# Reading the interface between a minibinder and RecX

Our starting design is a 73-residue minibinder with three helices, modelled against a mostly helical face of the regulatory protein RecX from Bacteroidota. The structures and mutation effects described here all come from a structural model, so they are plausible predictions that no experiment has checked.

Target sequence: MEKTASQQEEKQPERNRTSEALNRAMALCSRTEYCISDIRQKLGSWGLEPDKAEDVIAILVKENFINEERYAGAFVRDKYRHNKWGRVKIVSMLRAKGIPTGIIDSAMSFLDDGEYRQMIKDMLLSHRKSVKAKNQYDLKGKLLRYGLSKGFESSLLYDILNDLE

Starting design: MDRREKYKRFVELMEEYQRKGSLSPEDEKEAERLYKEIKEGFENLAKELGIGLEGFSPESLEYLFENIRKENE

Predicted complex (target, then binder):
Amino acid sequence: MEKTASQQEEKQPERNRTSEALNRAMALCSRTEYCISDIRQKLGSWGLEPDKAEDVIAILVKENFINEERYAGAFVRDKYRHNKWGRVKIVSMLRAKGIPTGIIDSAMSFLDDGEYRQMIKDMLLSHRKSVKAKNQYDLKGKLLRYGLSKGFESSLLYDILNDLE
Amino acid sequence: MDRREKYKRFVELMEEYQRKGSLSPEDEKEAERLYKEIKEGFENLAKELGIGLEGFSPESLEYLFENIRKENE
């Protein structure tokens, strides 16, 4: 069966989907920072073909709706301040989102080493109050596992735990 | 102002319009200017990139904002 003039409207749904997806993505990006990988996933979940999704992403990046430096900075501040994540977990998540290493390094420079070490100590002491342990070795092991789960560096955890008795 | 900042300001004005039912004369002029700049900018960018954006309009952005708010419920 051959397409007729009325069959040319089949192309319009795809063009409308791309324009609608762009509008929707712009609205999202105006309210919250997004990285490219998160937007690509959303565009795919909306049914947009991969080549059209990359067209939308190119526009969003060119027009500053997406800026991965802004995204990474916001991500680091939020996860550090609100979730109390350590550097290892923050970096791991940003790498999993495809954020370039240079951008990650720049965003992580926000963290003050002294404040970071103090946050770890405070969190371990607070968690210690609720930990049930058979002896001192068992206690340190439970605190170490807790600290690792938050994304704190193992060498820093050992140093801090050895200073606590 | 870059295009994202113009878009955000336009959204703020539309939200104020929805809440109050009107805008000040100054805000109405700003909203109209931003609408034209946003529309023209995206039309030019789409042409430059060879991307079909037939029917793109800043008015359709208000419709999409409603969908985003419902997604947060």

On the binder's first helix, Tyr7 lies against target Met26, Ala27, Ser30 and Phe65, while Arg3, Arg4 and Glu15 form salt bridges with target Glu63, Glu33 and Arg31, respectively. From the second helix, Phe42 covers a hydrophobic patch made of target Leu22, Met26, Ile59 and Phe65. Binder Leu45 and the following loop extend the contact.

Each mutant is built on the best design so far, the current lead, and compared with it.

## The first two helices and the adjoining loop

What happens with arginine in place of Gly41, a second-helix residue with no steady hold on the target?

Prediction: Stability is about the same. Arg41 forms a salt bridge with target Glu63 but also sits near the positive Lys62, so attraction and repulsion may cancel. The starting design remains the lead.

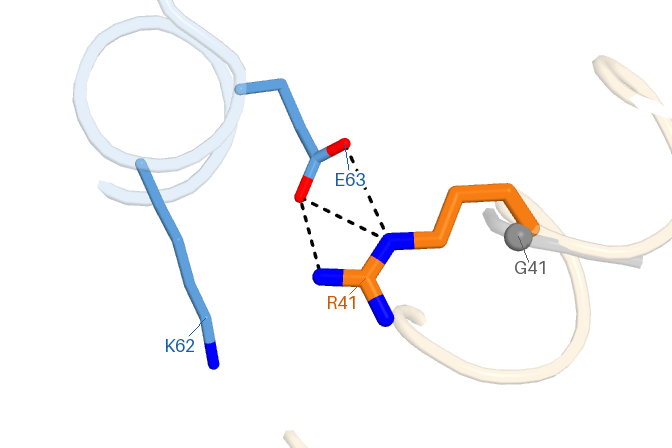
Arginine (orange, new) in place of Gly41 (gray, old), with target Lys62 and Glu63 (blue). Throughout, dashed lines are the polar contacts of just the one model drawn; a bond that most other predictions lack is treated as absent in the text.

What about phenylalanine in place of Ile51, together with tyrosine in place of Phe56? In the binder's loop, Ile51 touches target Asp55 and Ile59, and Phe56 touches target Asn23 and Met26.

Prediction: The pair makes little difference and is not kept. Phe51 reaches target Thr18, Ser19, Leu22 and Ile59, while Tyr56 retains only target Asn23. The gains and losses may balance.

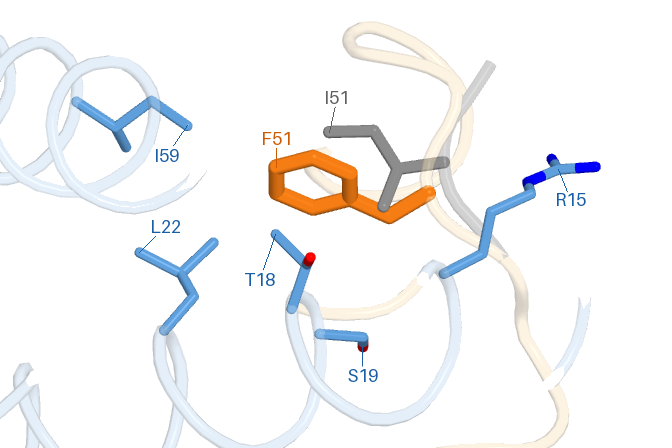
Phenylalanine in place of Ile51 near target Thr18, Ser19, Leu22 and Ile59, with the old binder overlaid on the new pose.

Binder Val11, on the first helix, only grazes target Arg31. What does leucine in its place do?

Prediction: The complex is about as stable as before, and valine stays. Despite its extra length, Leu11 finds no steady partner on the target.

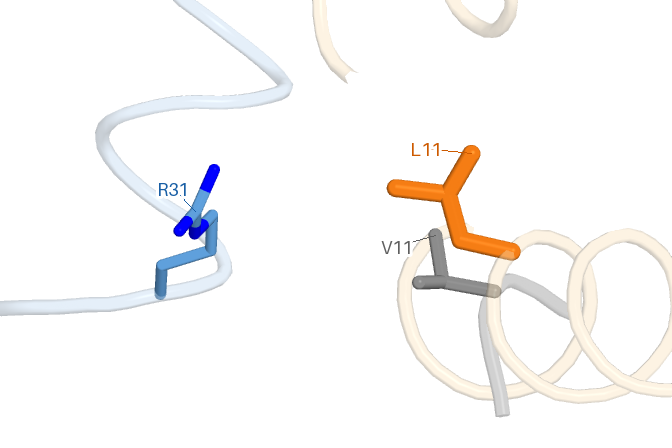
Leucine in place of Val11, beside target Arg31.

How does the binder fare with serine in place of both Asp2 and Tyr7? Asp2, just before the first helix, hydrogen-bonds to target Asn64, and Tyr7 spans target Met26, Ala27, Ser30 and Phe65.

Prediction: This mutant is predicted to destabilize the complex and is dropped. It cannot be placed reliably on the target, so its contacts are unknown. Losing the broad aromatic ring is a plausible cause, but the two mutations cannot be separated.

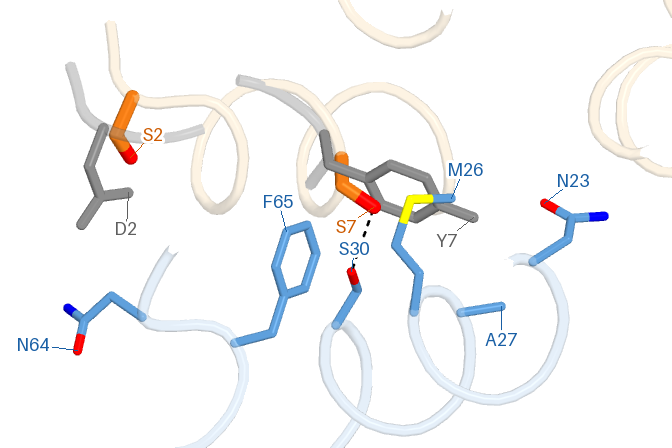
Serine in place of Asp2 and Tyr7, with target Asn23, Met26, Ala27, Ser30, Asn64 and Phe65.

On the second helix, Leu45 rests against target Ile59, Lys62 and Glu63. What follows from isoleucine in its place?

Prediction: The mutation is predicted to stabilize the complex, and this mutant becomes the current lead. Ile45 touches target Lys62 and Glu63, and binder Leu49 now meets target Ala58. Isoleucine branches closer to the backbone and may seat the helix a little differently, though the contacts alone do not explain the gain.

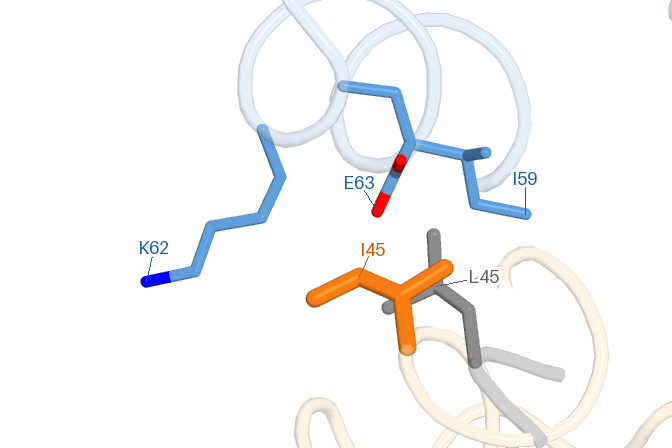
Isoleucine in place of Leu45, with target Ile59, Lys62 and Glu63.

With Ile45 now a helical turn away, what does arginine in place of Gly41 do? The glycine still has no steady target contact.

Prediction: On this background, arginine is predicted to destabilize the complex, so the lead is unchanged. It again pairs with target Glu63 and approaches target Lys62. These are the same contacts as before, leaving the different outcome unexplained.

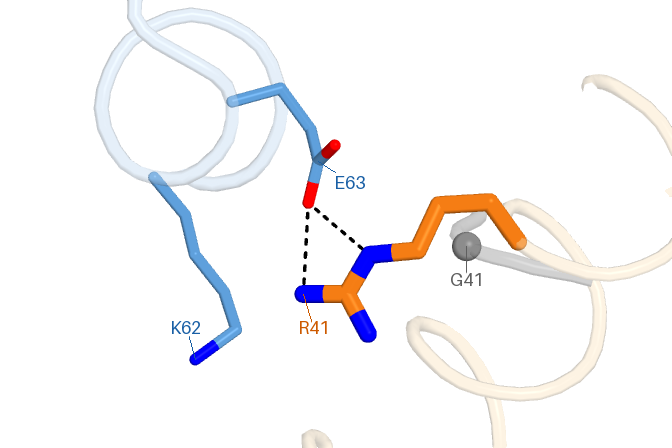
Arginine in place of Gly41 in the Ile45 design, with target Lys62 and Glu63.

## The loop and the hydrophobic patch

Does threonine in place of Leu53 matter? In the current lead, this loop leucine makes no lasting contact with RecX.

Prediction: Stability is essentially unchanged, and leucine stays. Thr53 just brushes target Ser19. The binder shifts so that Phe42 gains target Ser19 and Asn23, while Ile51 trades target Asp55 and Ile59 for Thr18, apparently an even exchange.

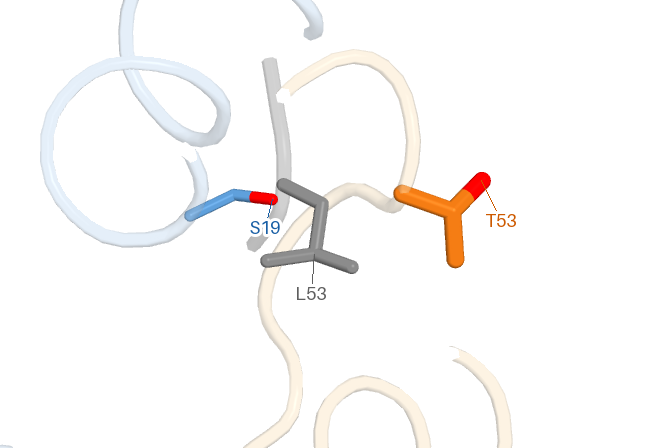
Threonine in place of Leu53 near target Ser19, with the old binder overlaid on the new pose.

What about arginine in place of Lys8, plus histidine in place of Phe42? Lys8 leans on target Ser30 from the first helix, and Phe42 covers target Leu22, Met26, Ile59 and Phe65.

Prediction: Together they are predicted to destabilize the complex, and neither is kept. The binder moves, with Arg8 still on target Ser30 but His42 holding only Met26 of the target's patch. The more polar histidine probably suits that surface poorly, although it is not tested alone.

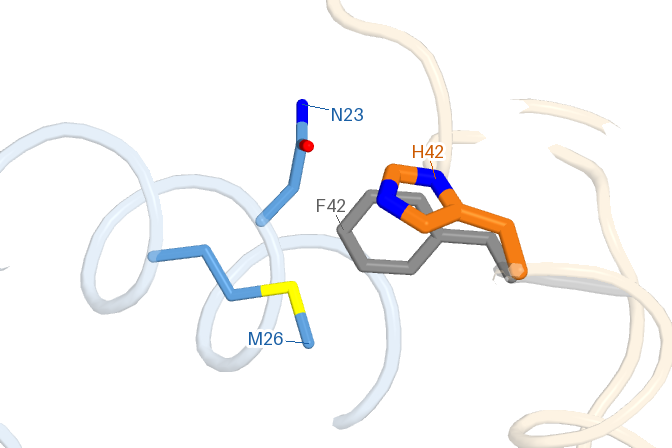
Histidine in place of Phe42 near target Asn23 and Met26, with the old binder overlaid on the new pose.

Binder Ile45 touches target Lys62 and Glu63, and binder Ile51 touches target Asp55 and Ile59. What happens with valine in place of Ile45 and methionine in place of Ile51?

Prediction: A less stable complex is expected, so both isoleucines stay. The model settles on no trustworthy arrangement. A shorter side chain at 45 or a more flexible one at 51 might loosen the packing, but there are no contacts to confirm this.

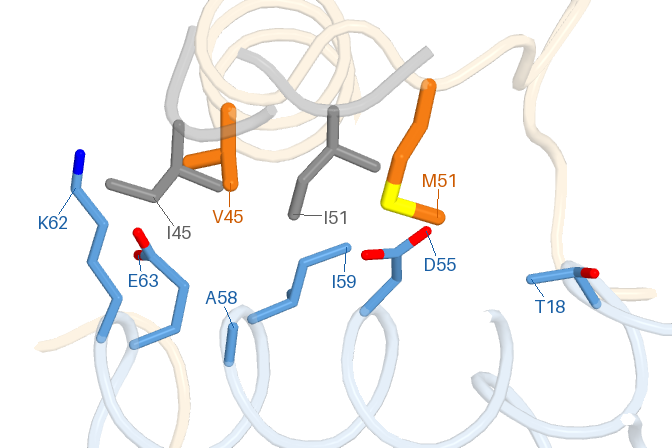
Valine in place of Ile45 and methionine in place of Ile51, with target Asp55, Ile59, Lys62 and Glu63.

What does glutamate do in place of Gly55, a loop residue that skims target Arg15 and Ser19?

Prediction: It is predicted to destabilize the complex and is set aside. Glu55 does form a salt bridge with target Lys52, and binder Phe56 gains target Ile59, so the contacts do not account for the loss. The loop may need glycine's backbone freedom.

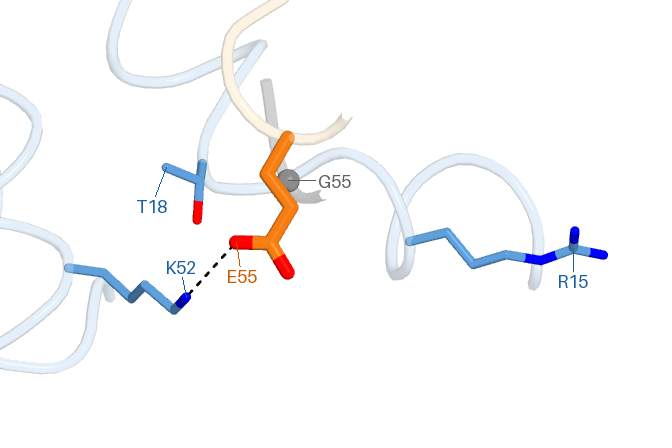
Glutamate in place of Gly55, with target Arg15, Thr18 and Lys52.

## The third helix and the middle of the binder

What happens with arginine in place of both Gly41 and Tyr63? Neither the second-helix glycine nor the third-helix tyrosine has a steady target contact.

Prediction: This mutant is predicted to stabilize the complex greatly. It becomes the current lead, carrying both arginines along with Ile45. Arg41 pairs with target Glu63, and Arg63 with target Glu20. The binder shifts, bringing Tyr7 and Phe42 onto target Asn23 and taking Ile51 off target Asp55 and Ile59.

Arg41 alone is unfavorable on the same background, so adding Arg63 makes the difference, perhaps by anchoring the third helix. Whether it needs Arg41 beside it is untested.

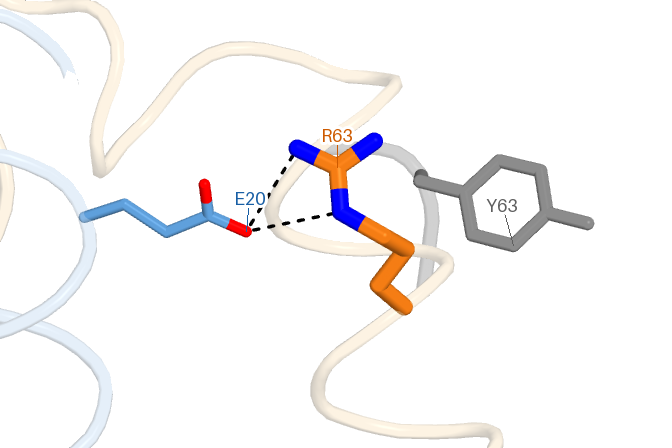
Arginine in place of Tyr63 near target Glu20, with the old binder overlaid on the new pose.

In this lead, binder Ile51 sits on target Thr18 and Ser19, and third-helix Leu64 on target Arg24 and Ala27. What about valine in place of Ile51 with tyrosine in place of Leu64?

Prediction: The pair is predicted to destabilize the complex severely and is dropped. Val51 moves to target Arg15, Tyr64 has no steady partner, and the displaced binder loses the hydrogen bond from Tyr7 to target Asn23. Either size change could spoil the fit along this target helix.

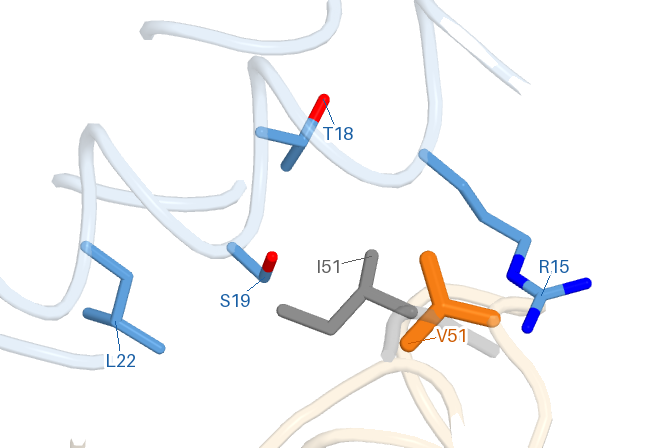
Valine in place of Ile51, with target Arg15, Thr18, Ser19 and Leu22.

How does phenylalanine fare in place of both Ile45 and Arg63? Ile45 now touches target Ile59 and Glu63, while Arg63 pairs with target Glu20.

Prediction: Strong destabilization is expected, and the lead stands. Phe45 contacts target Ile59, Lys62 and Glu63, but Phe63 finds no steady partner, and binder Tyr7 and Phe42 let go of target Asn23. The missing salt bridge is a likely contributor, though extra bulk at 45 may also matter.

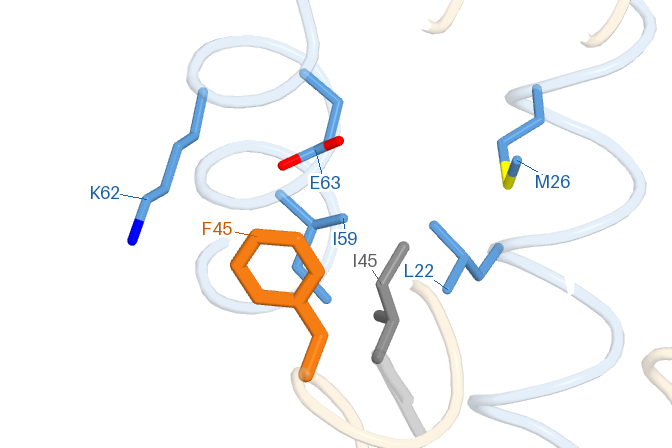
Phenylalanine in place of Ile45, with target Leu22, Met26, Ile59, Lys62 and Glu63.

## Around the rim of the interface

Binder Arg4 forms a salt bridge with target Glu33, hydrogen-bonds to the backbone of target Cys29 and touches target Ser30 and Phe65, all close to the target's positive Arg70. What does threonine in its place do?

Prediction: This single mutation is predicted to destabilize the complex greatly, so arginine stays. Thr4 touches target Asn64 and Phe65, but both polar links disappear and the binder shifts. Those links seem to outweigh any repulsion from target Arg70.

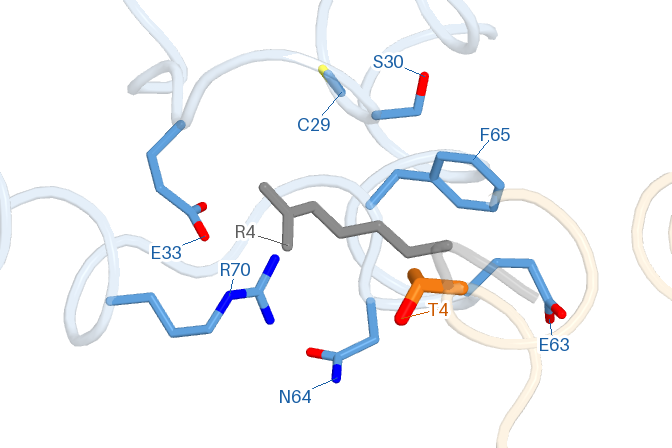
Threonine in place of Arg4, with target Cys29, Ser30, Glu33, Asn64, Phe65 and Arg70.

What about reversing a charge in the loop, with lysine in place of Glu54, which lies against target Asn16?

Prediction: The complex is modelled as far less stable, and glutamate is retained. Lys54 makes a backbone hydrogen bond to target Ser19, while a shift pulls binder Ile51 off target Thr18 and Phe42 off target Asn23. A positive charge may be unwelcome near the target's Arg15, though no direct repulsion appears among the contacts.

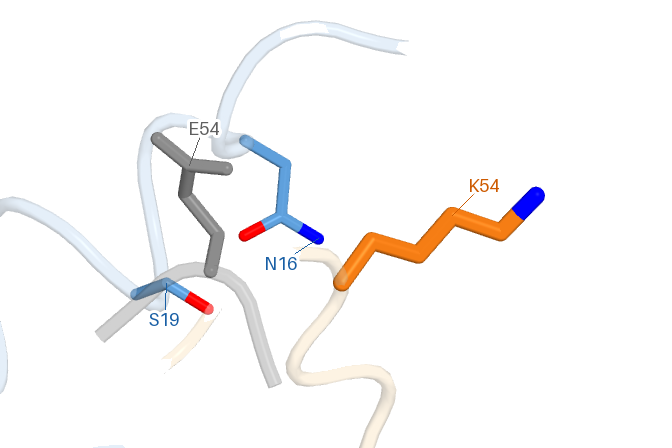
Lysine in place of Glu54 near target Asn16 and Ser19, with the old binder overlaid on the new pose.

Back on the first helix, what happens with tryptophan in place of Arg4, the residue linked to target Cys29 and Glu33?

Prediction: Tryptophan is predicted to destabilize the complex sharply and is not kept. It preserves the hydrogen bond to the target's Cys29 backbone and lies against target Asn64, Phe65 and Arg70. Like threonine, however, it cannot form a salt bridge with target Glu33, which suggests that bulk and a hydrogen bond are no substitute for the charge.

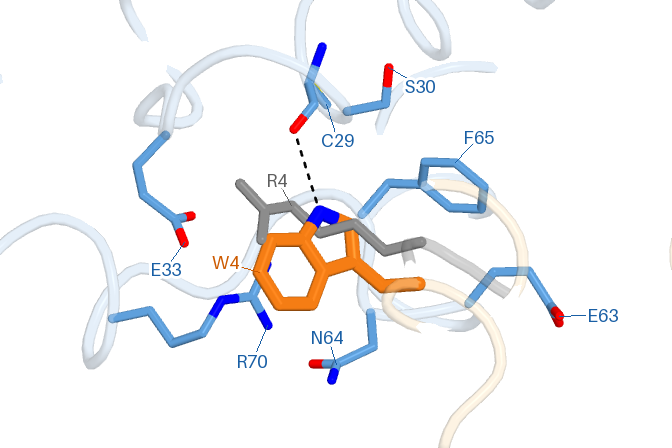
Tryptophan in place of Arg4, with target Cys29, Glu33, Asn64, Phe65 and Arg70.

What follows from serine in place of Val11 and valine in place of Leu61? In the current lead, Val11 rests on target Arg31, while Leu61 on the third helix has only glancing contact with target Asn23.

Prediction: A large destabilization is predicted, and neither mutation is carried forward. Ser11 scarcely reaches target Ser30 and Arg31, and Val61 has no steady contact. Binder Ser60 also leaves target Glu20, and Asn72 loses its hydrogen bond to target Arg31. Either smaller side chain might weaken the support for the third helix.

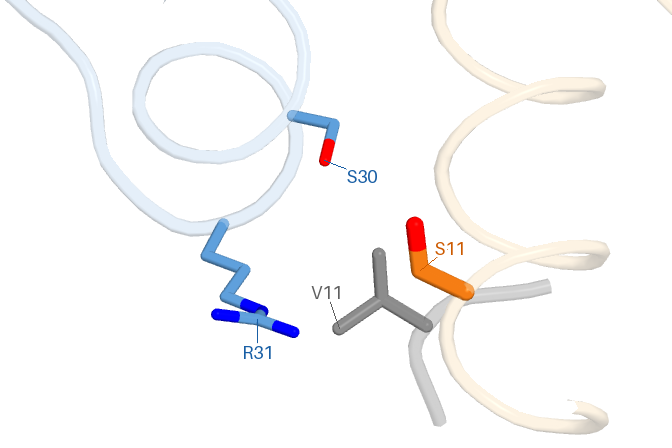
Serine in place of Val11, with target Ser30 and Arg31.

## The whole interface

The best design of the series has arginine in place of Gly41, isoleucine in place of Leu45 and arginine in place of Tyr63. It is predicted to form a far more stable complex than the starting design, and its interface is modelled with confidence.

Final design: MDRREKYKRFVELMEEYQRKGSLSPEDEKEAERLYKEIKERFENIAKELGIGLEGFSPESLERLFENIRKENE

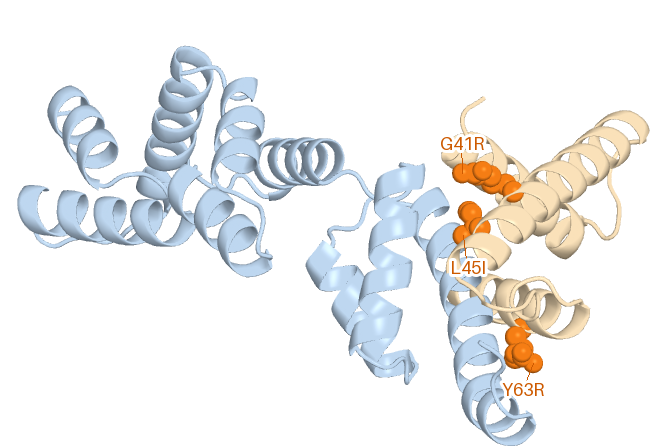
The final complex, with the target in pale blue, the binder in pale orange and the side chains that differ from the start as orange spheres.

So what does RecX want from a binder? The predictions favor long, positive side chains at binder positions 4 and 63, facing target Glu33 and Glu20. Binder Arg3 and Arg41 pair with target Glu63, although Arg41 brings no gain by itself. Acidic residues answer the target's positive ones: binder Glu15 and Glu71 meet target Arg31, and binder Glu48 meets target Lys62.

Between these charges, the predictions favor aromatic rings at binder positions 7 and 42, lying along the target helix around Asn23, and isoleucine at 45 against target Ile59 and Glu63. Medium-sized hydrophobic residues at 11, 51 and 64 complete the packing. Of these packing positions, only 11 and 45 are tested singly, so the case for the others is less direct. In the binder's loop, glutamate is preferred to lysine at 54, and glycine to glutamate at 55.

The predictions argue against removing the charge at 4 or 63, replacing the central rings with smaller polar side chains, or judging a mutation by one new salt bridge. What they favor is a charge pair that fits with the way the whole binder sits.